User: The target is a STAS domain-containing protein from Armatimonadota.

Target sequence: MYLLSLHEDRSLIEASLGGRVTADEVSVLLDEIDEIVDQFESQGFSLLIDHSLAKTMDQHARAQLADLKDACLSRGAMKIVTVVASDEEVARNVNERFHWAMEGREQYVLDSSRIEWPATKVARTSLAA

Starting minibinder: SRRLPLPDGETVRILSVEPRRLELEFEDGSPAPAGFSKSFEEMSEEELEILAAMLYRSAERRRQ

This is the structural model for those sequences.
């Protein structure tokens, strides 16, 4: 299952995945995020992906989430934060996405409560849904 | 409408259940995140607990 939220005050797209995560669910999520990103046009935004409550996620769903991160980074994502279930998963993702992690464009955490989201250059506080 | 209790004692109202879509509202009438899941009637007790935990974290992020 997934939840999707837009925090306009922070230009933040929040996606949470839990329980059994299927490639079909991730495909629908990706289409919805793509539509939201289109509404940002050339504006900067941030992405939060929380899959720390996922019990299962197949390899195809994992690959789709990696493709989403790549697409968002090319389309104006200033920062992508991924919340994962273990320190082992943090280390694995940092190694797999080393370039983005070292540039501070991607961050892997157990808890997102302390994340400082990048400021946007233009004060825009509303977007069409 | 059915209510889903969160870990902090707050509740979320379930406004409608569609095939693979949930419409949700926090107790104070503010909109919860849009959901995509199997039918609510098909969710096990464990899946409902996971959904409640996901909603709780989303509520905390809104307060930040």

All structures and outcomes here are computed predictions, unconfirmed by experiment.

True or false: the binder mutant Ala53Thr is predicted to bind less tightly than the starting sequence.

Model: False; predicted binding is roughly equal. Ala53, on the binder's helix, only grazes target Leu53. Threonine rests against it more fully, to no evident advantage, so the starting design remains the parent sequence.

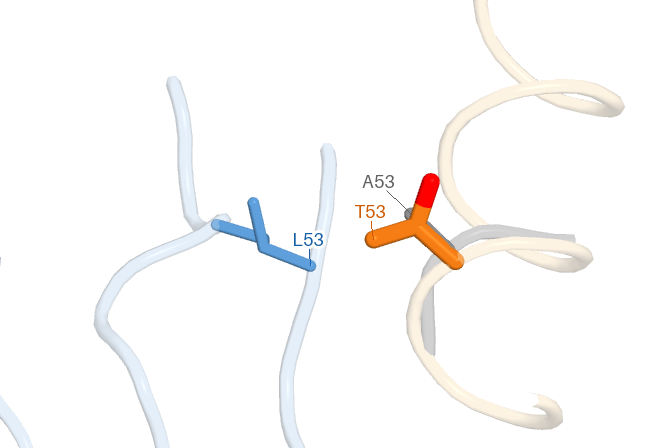
Ala53Thr beside target Leu53, with the old side chain in gray, the new one in orange and target residues in blue. In every panel, a dashed line is a polar contact in that particular model; the text goes by what most predictions agree on, which may be fewer bonds.

User: In short, what is the expected effect of Ile50Thr?

Model: It is expected to enhance binding. In the helix, Ile50 touches target Met1, Gly18, Gly19 and Lys55, while threonine keeps only Met1 and Gly18. A smaller, more polar side chain may sit more comfortably beside this target loop, though the contacts alone don't explain the gain. Ile50Thr joins the parent sequence.

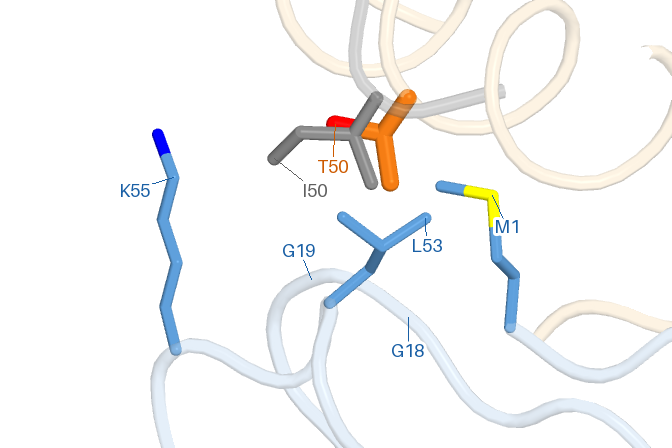
Ile50Thr among target Met1, Gly18, Gly19, Leu53 and Lys55.

User: Any predicted binding benefit from Arg62Gln?

Model: None. It is a large predicted liability and is dropped. Arg62, near the helix's end, hydrogen-bonds to target Ser5 and the Leu6 backbone and lies against His7. The shorter, neutral glutamine keeps only the His7 contact.

The binder's fourth strand also shifts. In the parent sequence, its Pro33 and Gly35 pair backbone to backbone with target Leu4 and Tyr2, respectively. Here both links disappear and binder Ala34 pairs with Leu4 instead. Either disruption could contribute.

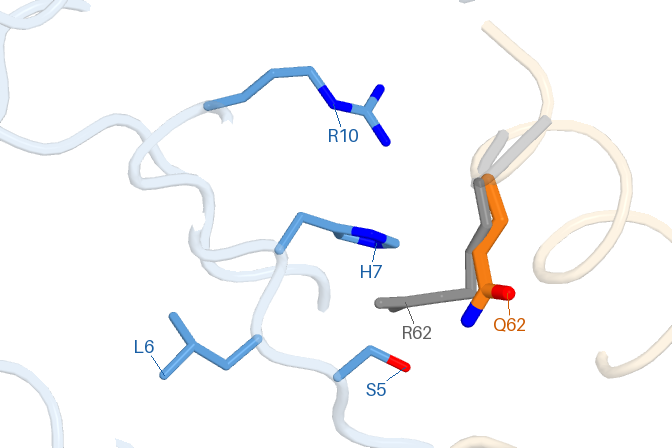
Arg62Gln with target Ser5, Leu6, His7 and Arg10.

User: Is Gly35Thr expected to be affinity-enhancing or affinity-reducing?

Model: Expected to be reducing, so glycine stays. The backbone of position 35 switches partners from target Tyr2 to Leu4, displacing binder Pro33, and binder Phe36 leaves target Met1. Binder Arg20 gains bonds to target Tyr2 and Glu32, but these apparently don't make up for the altered strand pairing.

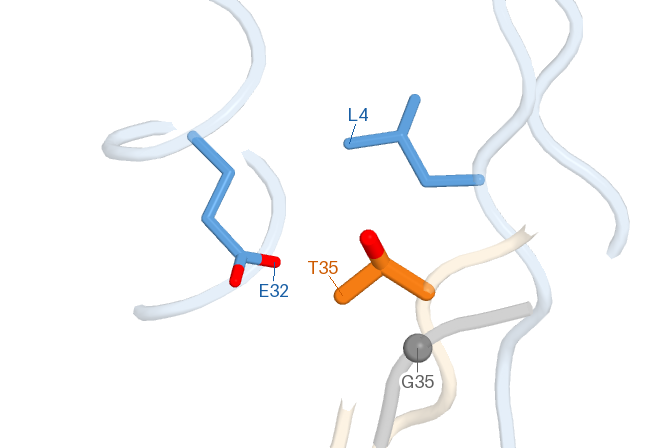
Gly35Thr near target Leu4 and Glu32, with the old binder overlaid on the new pose.

User: What does Met54Phe do to modelled binding?

Model: It weakens modelled binding. From the middle of the helix, Met54 nestles among target Met1, Tyr2, Leu3, Ser16, Leu17 and Gly18. Phenylalanine keeps these and adds target Leu53, yet binder Pro33 loses its hold on target Leu4, and binder Arg21 its salt bridge to target Glu32. A rigid ring may fit these strands less well than flexible methionine, which is retained.

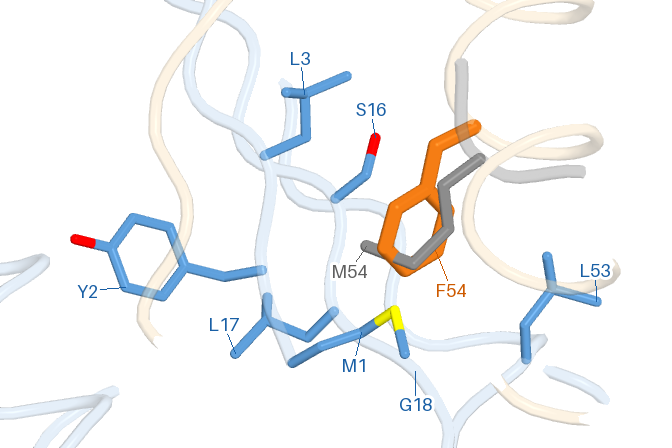
Met54Phe against target Met1, Tyr2, Leu3, Ser16, Leu17, Gly18 and Leu53.

User: True or false: the Glu47Asp mutant is predicted to bind less tightly than the parent sequence.

Model: True, it is predicted to bind less tightly and is set aside. Either acid at this helix position touches target Met1. The visible difference lies in the binder's strand, where Pro33 and Gly35 lose their backbone bonds and Ala34 takes over at target Leu4, so the cost may be indirect.

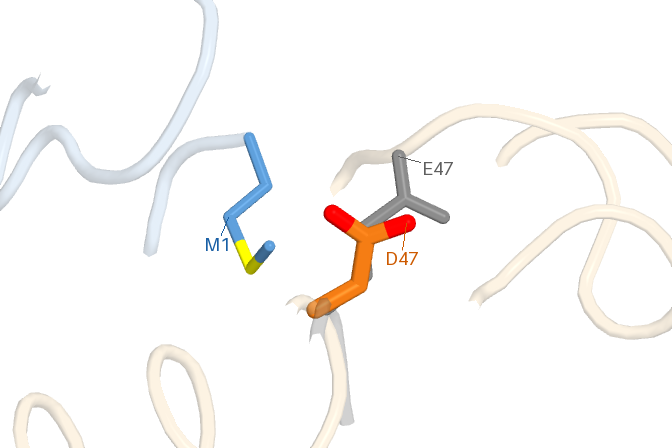
Glu47Asp beside target Met1.

User: Briefly, how is Ala32Met expected to affect binding?

Model: It is expected to diminish binding. Ala32, on the pairing strand, brushes target Leu3 and Leu4, whereas methionine settles against Leu3 alone. That hydrophobic contact looks reasonable and gives no clear reason for the loss. The parent sequence keeps alanine.

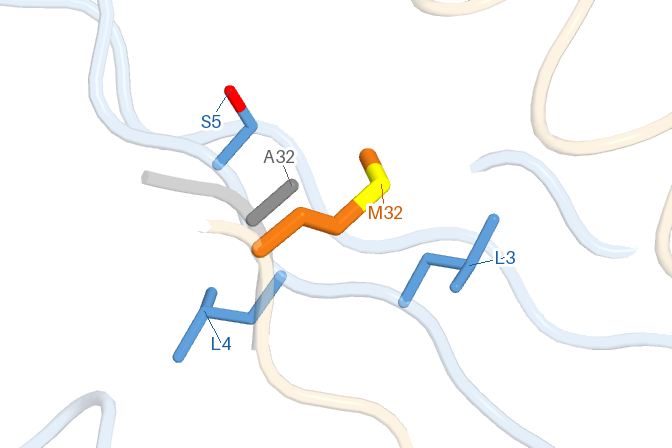
Ala32Met alongside target Leu3, Leu4 and Ser5.

User: Any computed benefit from Glu47Phe?

Model: None. It is a predicted liability and is not kept. The ring contacts target Met1, as glutamate does, but the strand slips: binder Ala34 and Phe36 replace Pro33 and Gly35 as backbone partners of target Leu4 and Tyr2. The slip may matter more than having a hydrophobic neighbour for Met1.

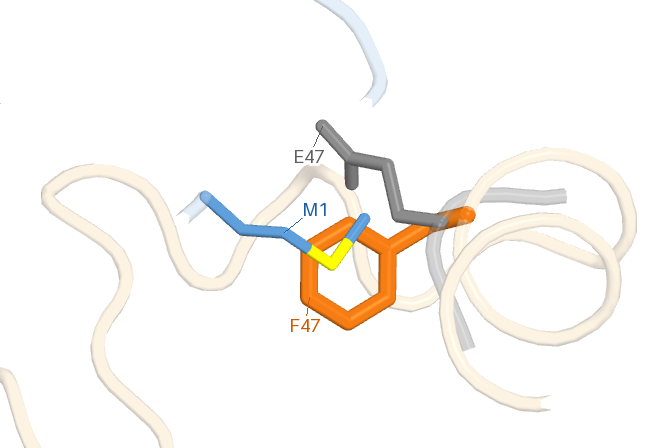
Glu47Phe next to target Met1.

User: Is Arg61Asn expected to enhance or reduce affinity?

Model: Expected to reduce it sharply. From the helix, Arg61 forms salt bridges with target Glu14 and Asp50 and lies against Leu48. Asparagine still hydrogen-bonds to target Arg10 and Ser112, and also to Glu14, but loses the salt bridges and the Leu48 contact. This acidic patch probably needs arginine's charge and reach, and Arg61 stays.

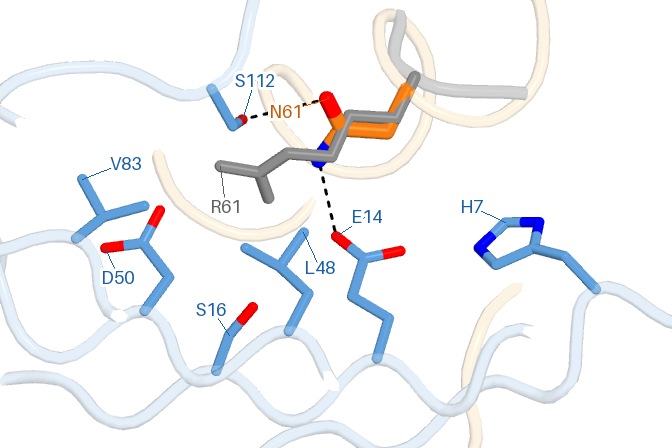
Arg61Asn amid target residues including Glu14, Leu48, Asp50 and Ser112.

User: Would Glu47Ala strengthen the binder's predicted grip?

Model: No, it weakens the predicted grip, so the parent sequence is unchanged. Alanine scarcely reaches target Met1, and the binder's strand slips as it does with phenylalanine. Aspartate, phenylalanine and alanine differ widely yet all disturb that pairing, which suggests a shared cause.

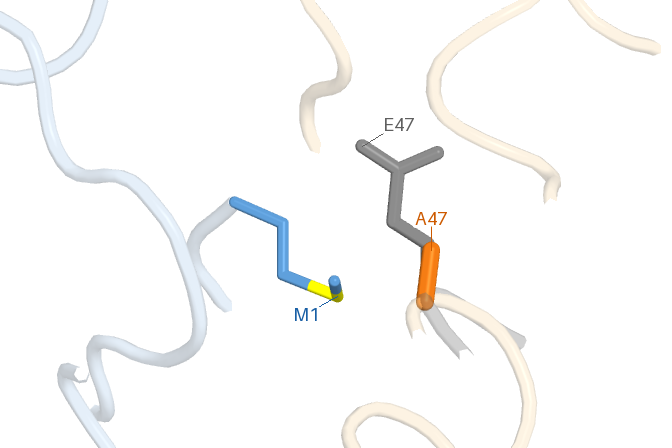
Glu47Ala facing target Met1.

User: What does Pro33Glu do to computed binding?

Model: It greatly strengthens computed binding. Glutamate keeps proline's backbone pairing with target Leu4 and trades packing on Leu4 for packing and a hydrogen bond with target Tyr2. Binder Gln64 also gains contact with target Ser113.

There are apparent costs: Glu33 lies against the similarly charged target Glu32, which loses its salt bridge to binder Arg21. The hold on Tyr2 may outweigh these, and removing proline may also ease strand geometry. Pro33Glu joins Ile50Thr in the parent sequence.

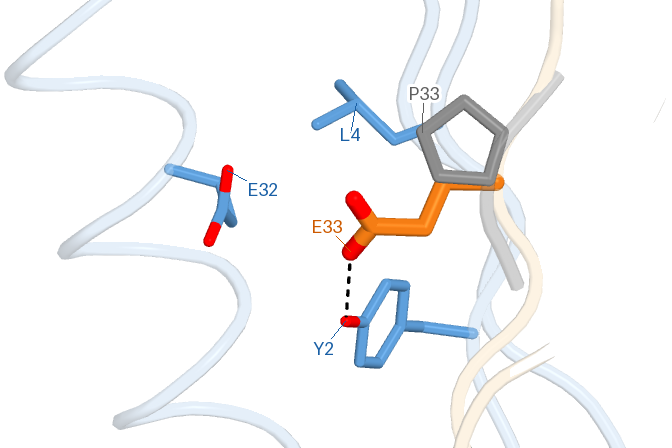
Pro33Glu with target Tyr2, Leu4 and Glu32.

User: True or false: adding Gly35Thr to this parent sequence is predicted to loosen binding.

Model: True, predicted binding is far weaker, and glycine stays. This time position 35 keeps its backbone bond to target Tyr2, and threonine adds packing and a hydrogen bond there. However, binder Glu33 loses Tyr2, and binder Ser37 loses a hydrogen bond to target Glu25. The new side chain seems to displace more useful contacts.

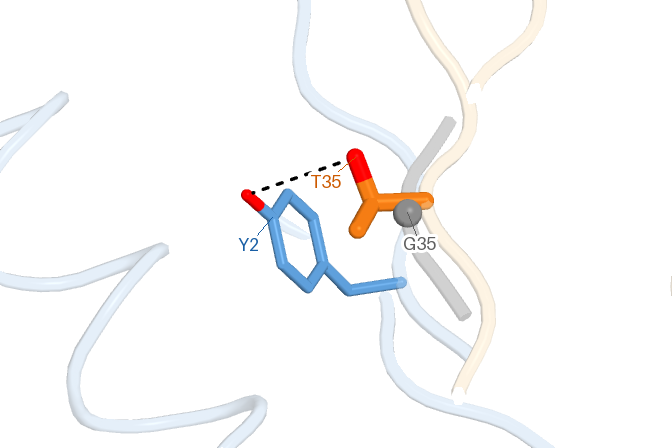
Gly35Thr beside target Tyr2.

User: What effect is expected from Arg62Trp?

Model: No notable effect on binding is expected. Tryptophan gives up arginine's bonds to target Ser5 and Leu6, but hydrogen-bonds to target His7 and Glu14 and spreads over Arg10, Leu12 and Trp117. This broader footprint, which glutamine lacks, may offset those losses and some at binder Arg61 and Gln64. The parent sequence keeps arginine.

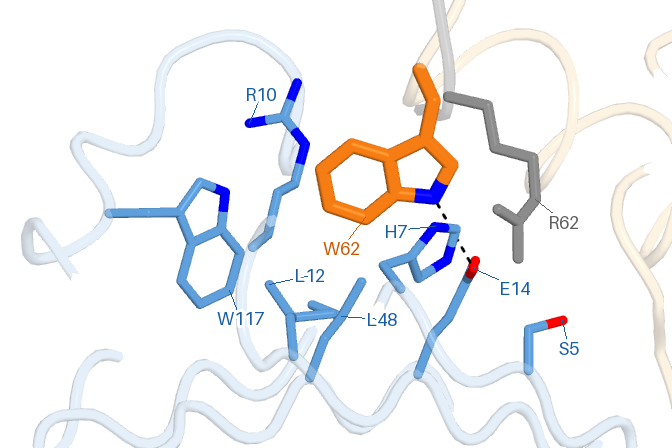
Arg62Trp among target residues including His7, Arg10, Leu12, Glu14 and Trp117.

User: Any predicted gain from Arg57Lys?

Model: No benefit and no harm are predicted. Both side chains reach from the helix to form a salt bridge with target Asp50 and a hydrogen bond with Ser52. Lysine loses the contact with target Leu53, which appears dispensable. The substitution is not carried forward.

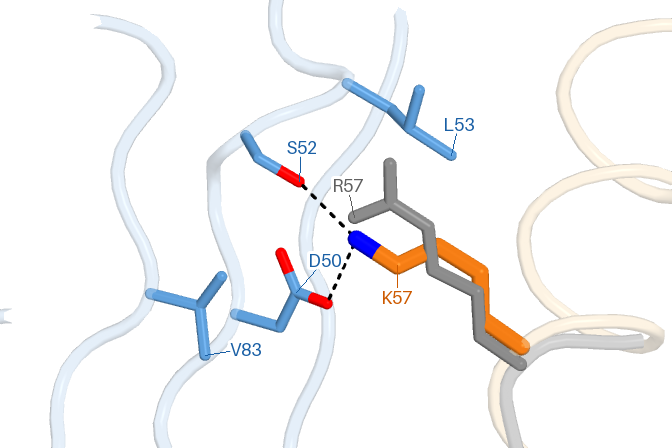
Arg57Lys with target Asp50, Ser52, Leu53 and Val83.

User: Is Glu46Arg expected to raise or lower affinity?

Model: Expected to do neither. Glu46, early in the helix, forms a salt bridge with target Lys55, and arginine puts a positive charge there instead. The contacts would suggest a penalty, but perhaps this loop lysine is mobile or solvated enough for the pair to matter little. Glu46 remains.

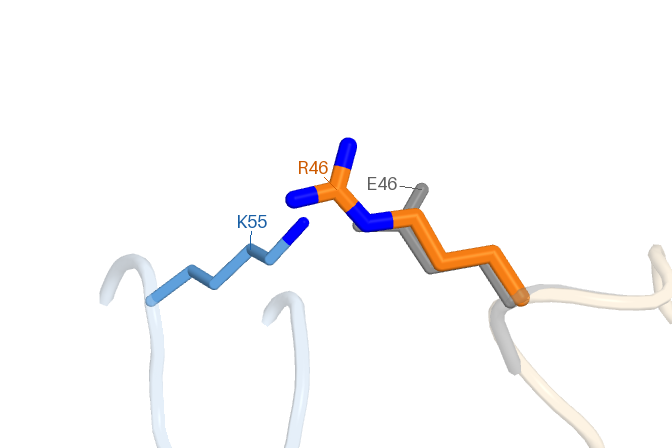
Glu46Arg near target Lys55.

User: Would Glu47Ala strengthen the predicted grip of the current parent sequence?

Model: No, predicted binding stays roughly where it is, and Glu47 is kept. Alanine again loses most of the contact with target Met1, but now the strand pairing holds. Binder Glu33 may anchor the strand well enough to make position 47 less important.

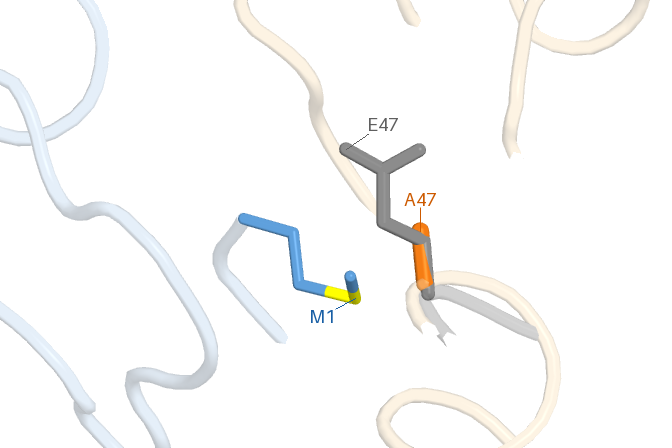
Glu47Ala next to target Met1.

User: Which design comes out best, and what does this target want from a binder?

Model: The best is Pro33Glu+Ile50Thr, predicted to bind far better than the start, with a confidently modelled interface.

Final sequence: SRRLPLPDGETVRILSVEPRRLELEFEDGSPAEAGFSKSFEEMSEEELETLAAMLYRSAERRRQ

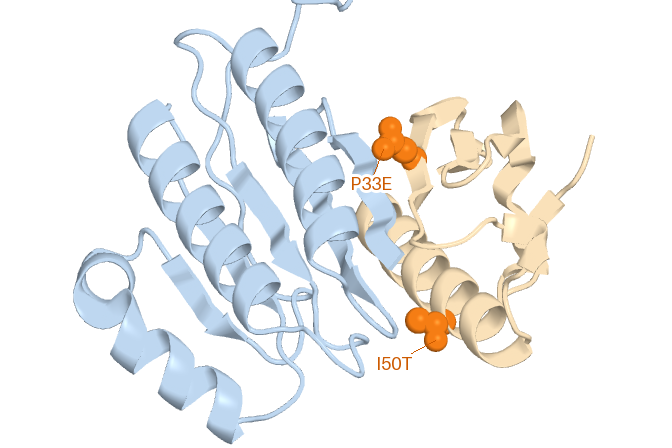
The whole final complex, with the target in pale blue, the binder in pale orange and the Pro33Glu and Ile50Thr side chains as orange spheres.

The predictions favor a binder that pairs a strand with target Tyr2 and Leu4 and lays a helix across the neighbouring surface. On that strand they prefer alanine at 32, glutamate at 33 to engage Tyr2, and glycine at 35 to leave it room. Many of the mutants with weaker predicted binding disturb this pairing, even from positions in the helix.

Along the helix, they favor a small threonine at 50 beside target Met1 and Gly18, and a flexible methionine at 54 over the target's strands. Positive charge suits the acidic patch: arginine at 61 for target Glu14 and Asp50, and arginine or lysine at 57 for Asp50. Position 62 does best with a large hydrogen-bonding side chain, arginine or tryptophan. Binder positions 46 and 53 tolerate the substitutions tried, and 47 accepts alanine once Glu33 is present.

The predictions disfavor threonine at 35, methionine at 32, phenylalanine at 54, shorter neutral amides at 61 or 62, and replacing Glu47 while Pro33 remains. They also caution against judging a substitution by the contacts it adds without checking those it displaces.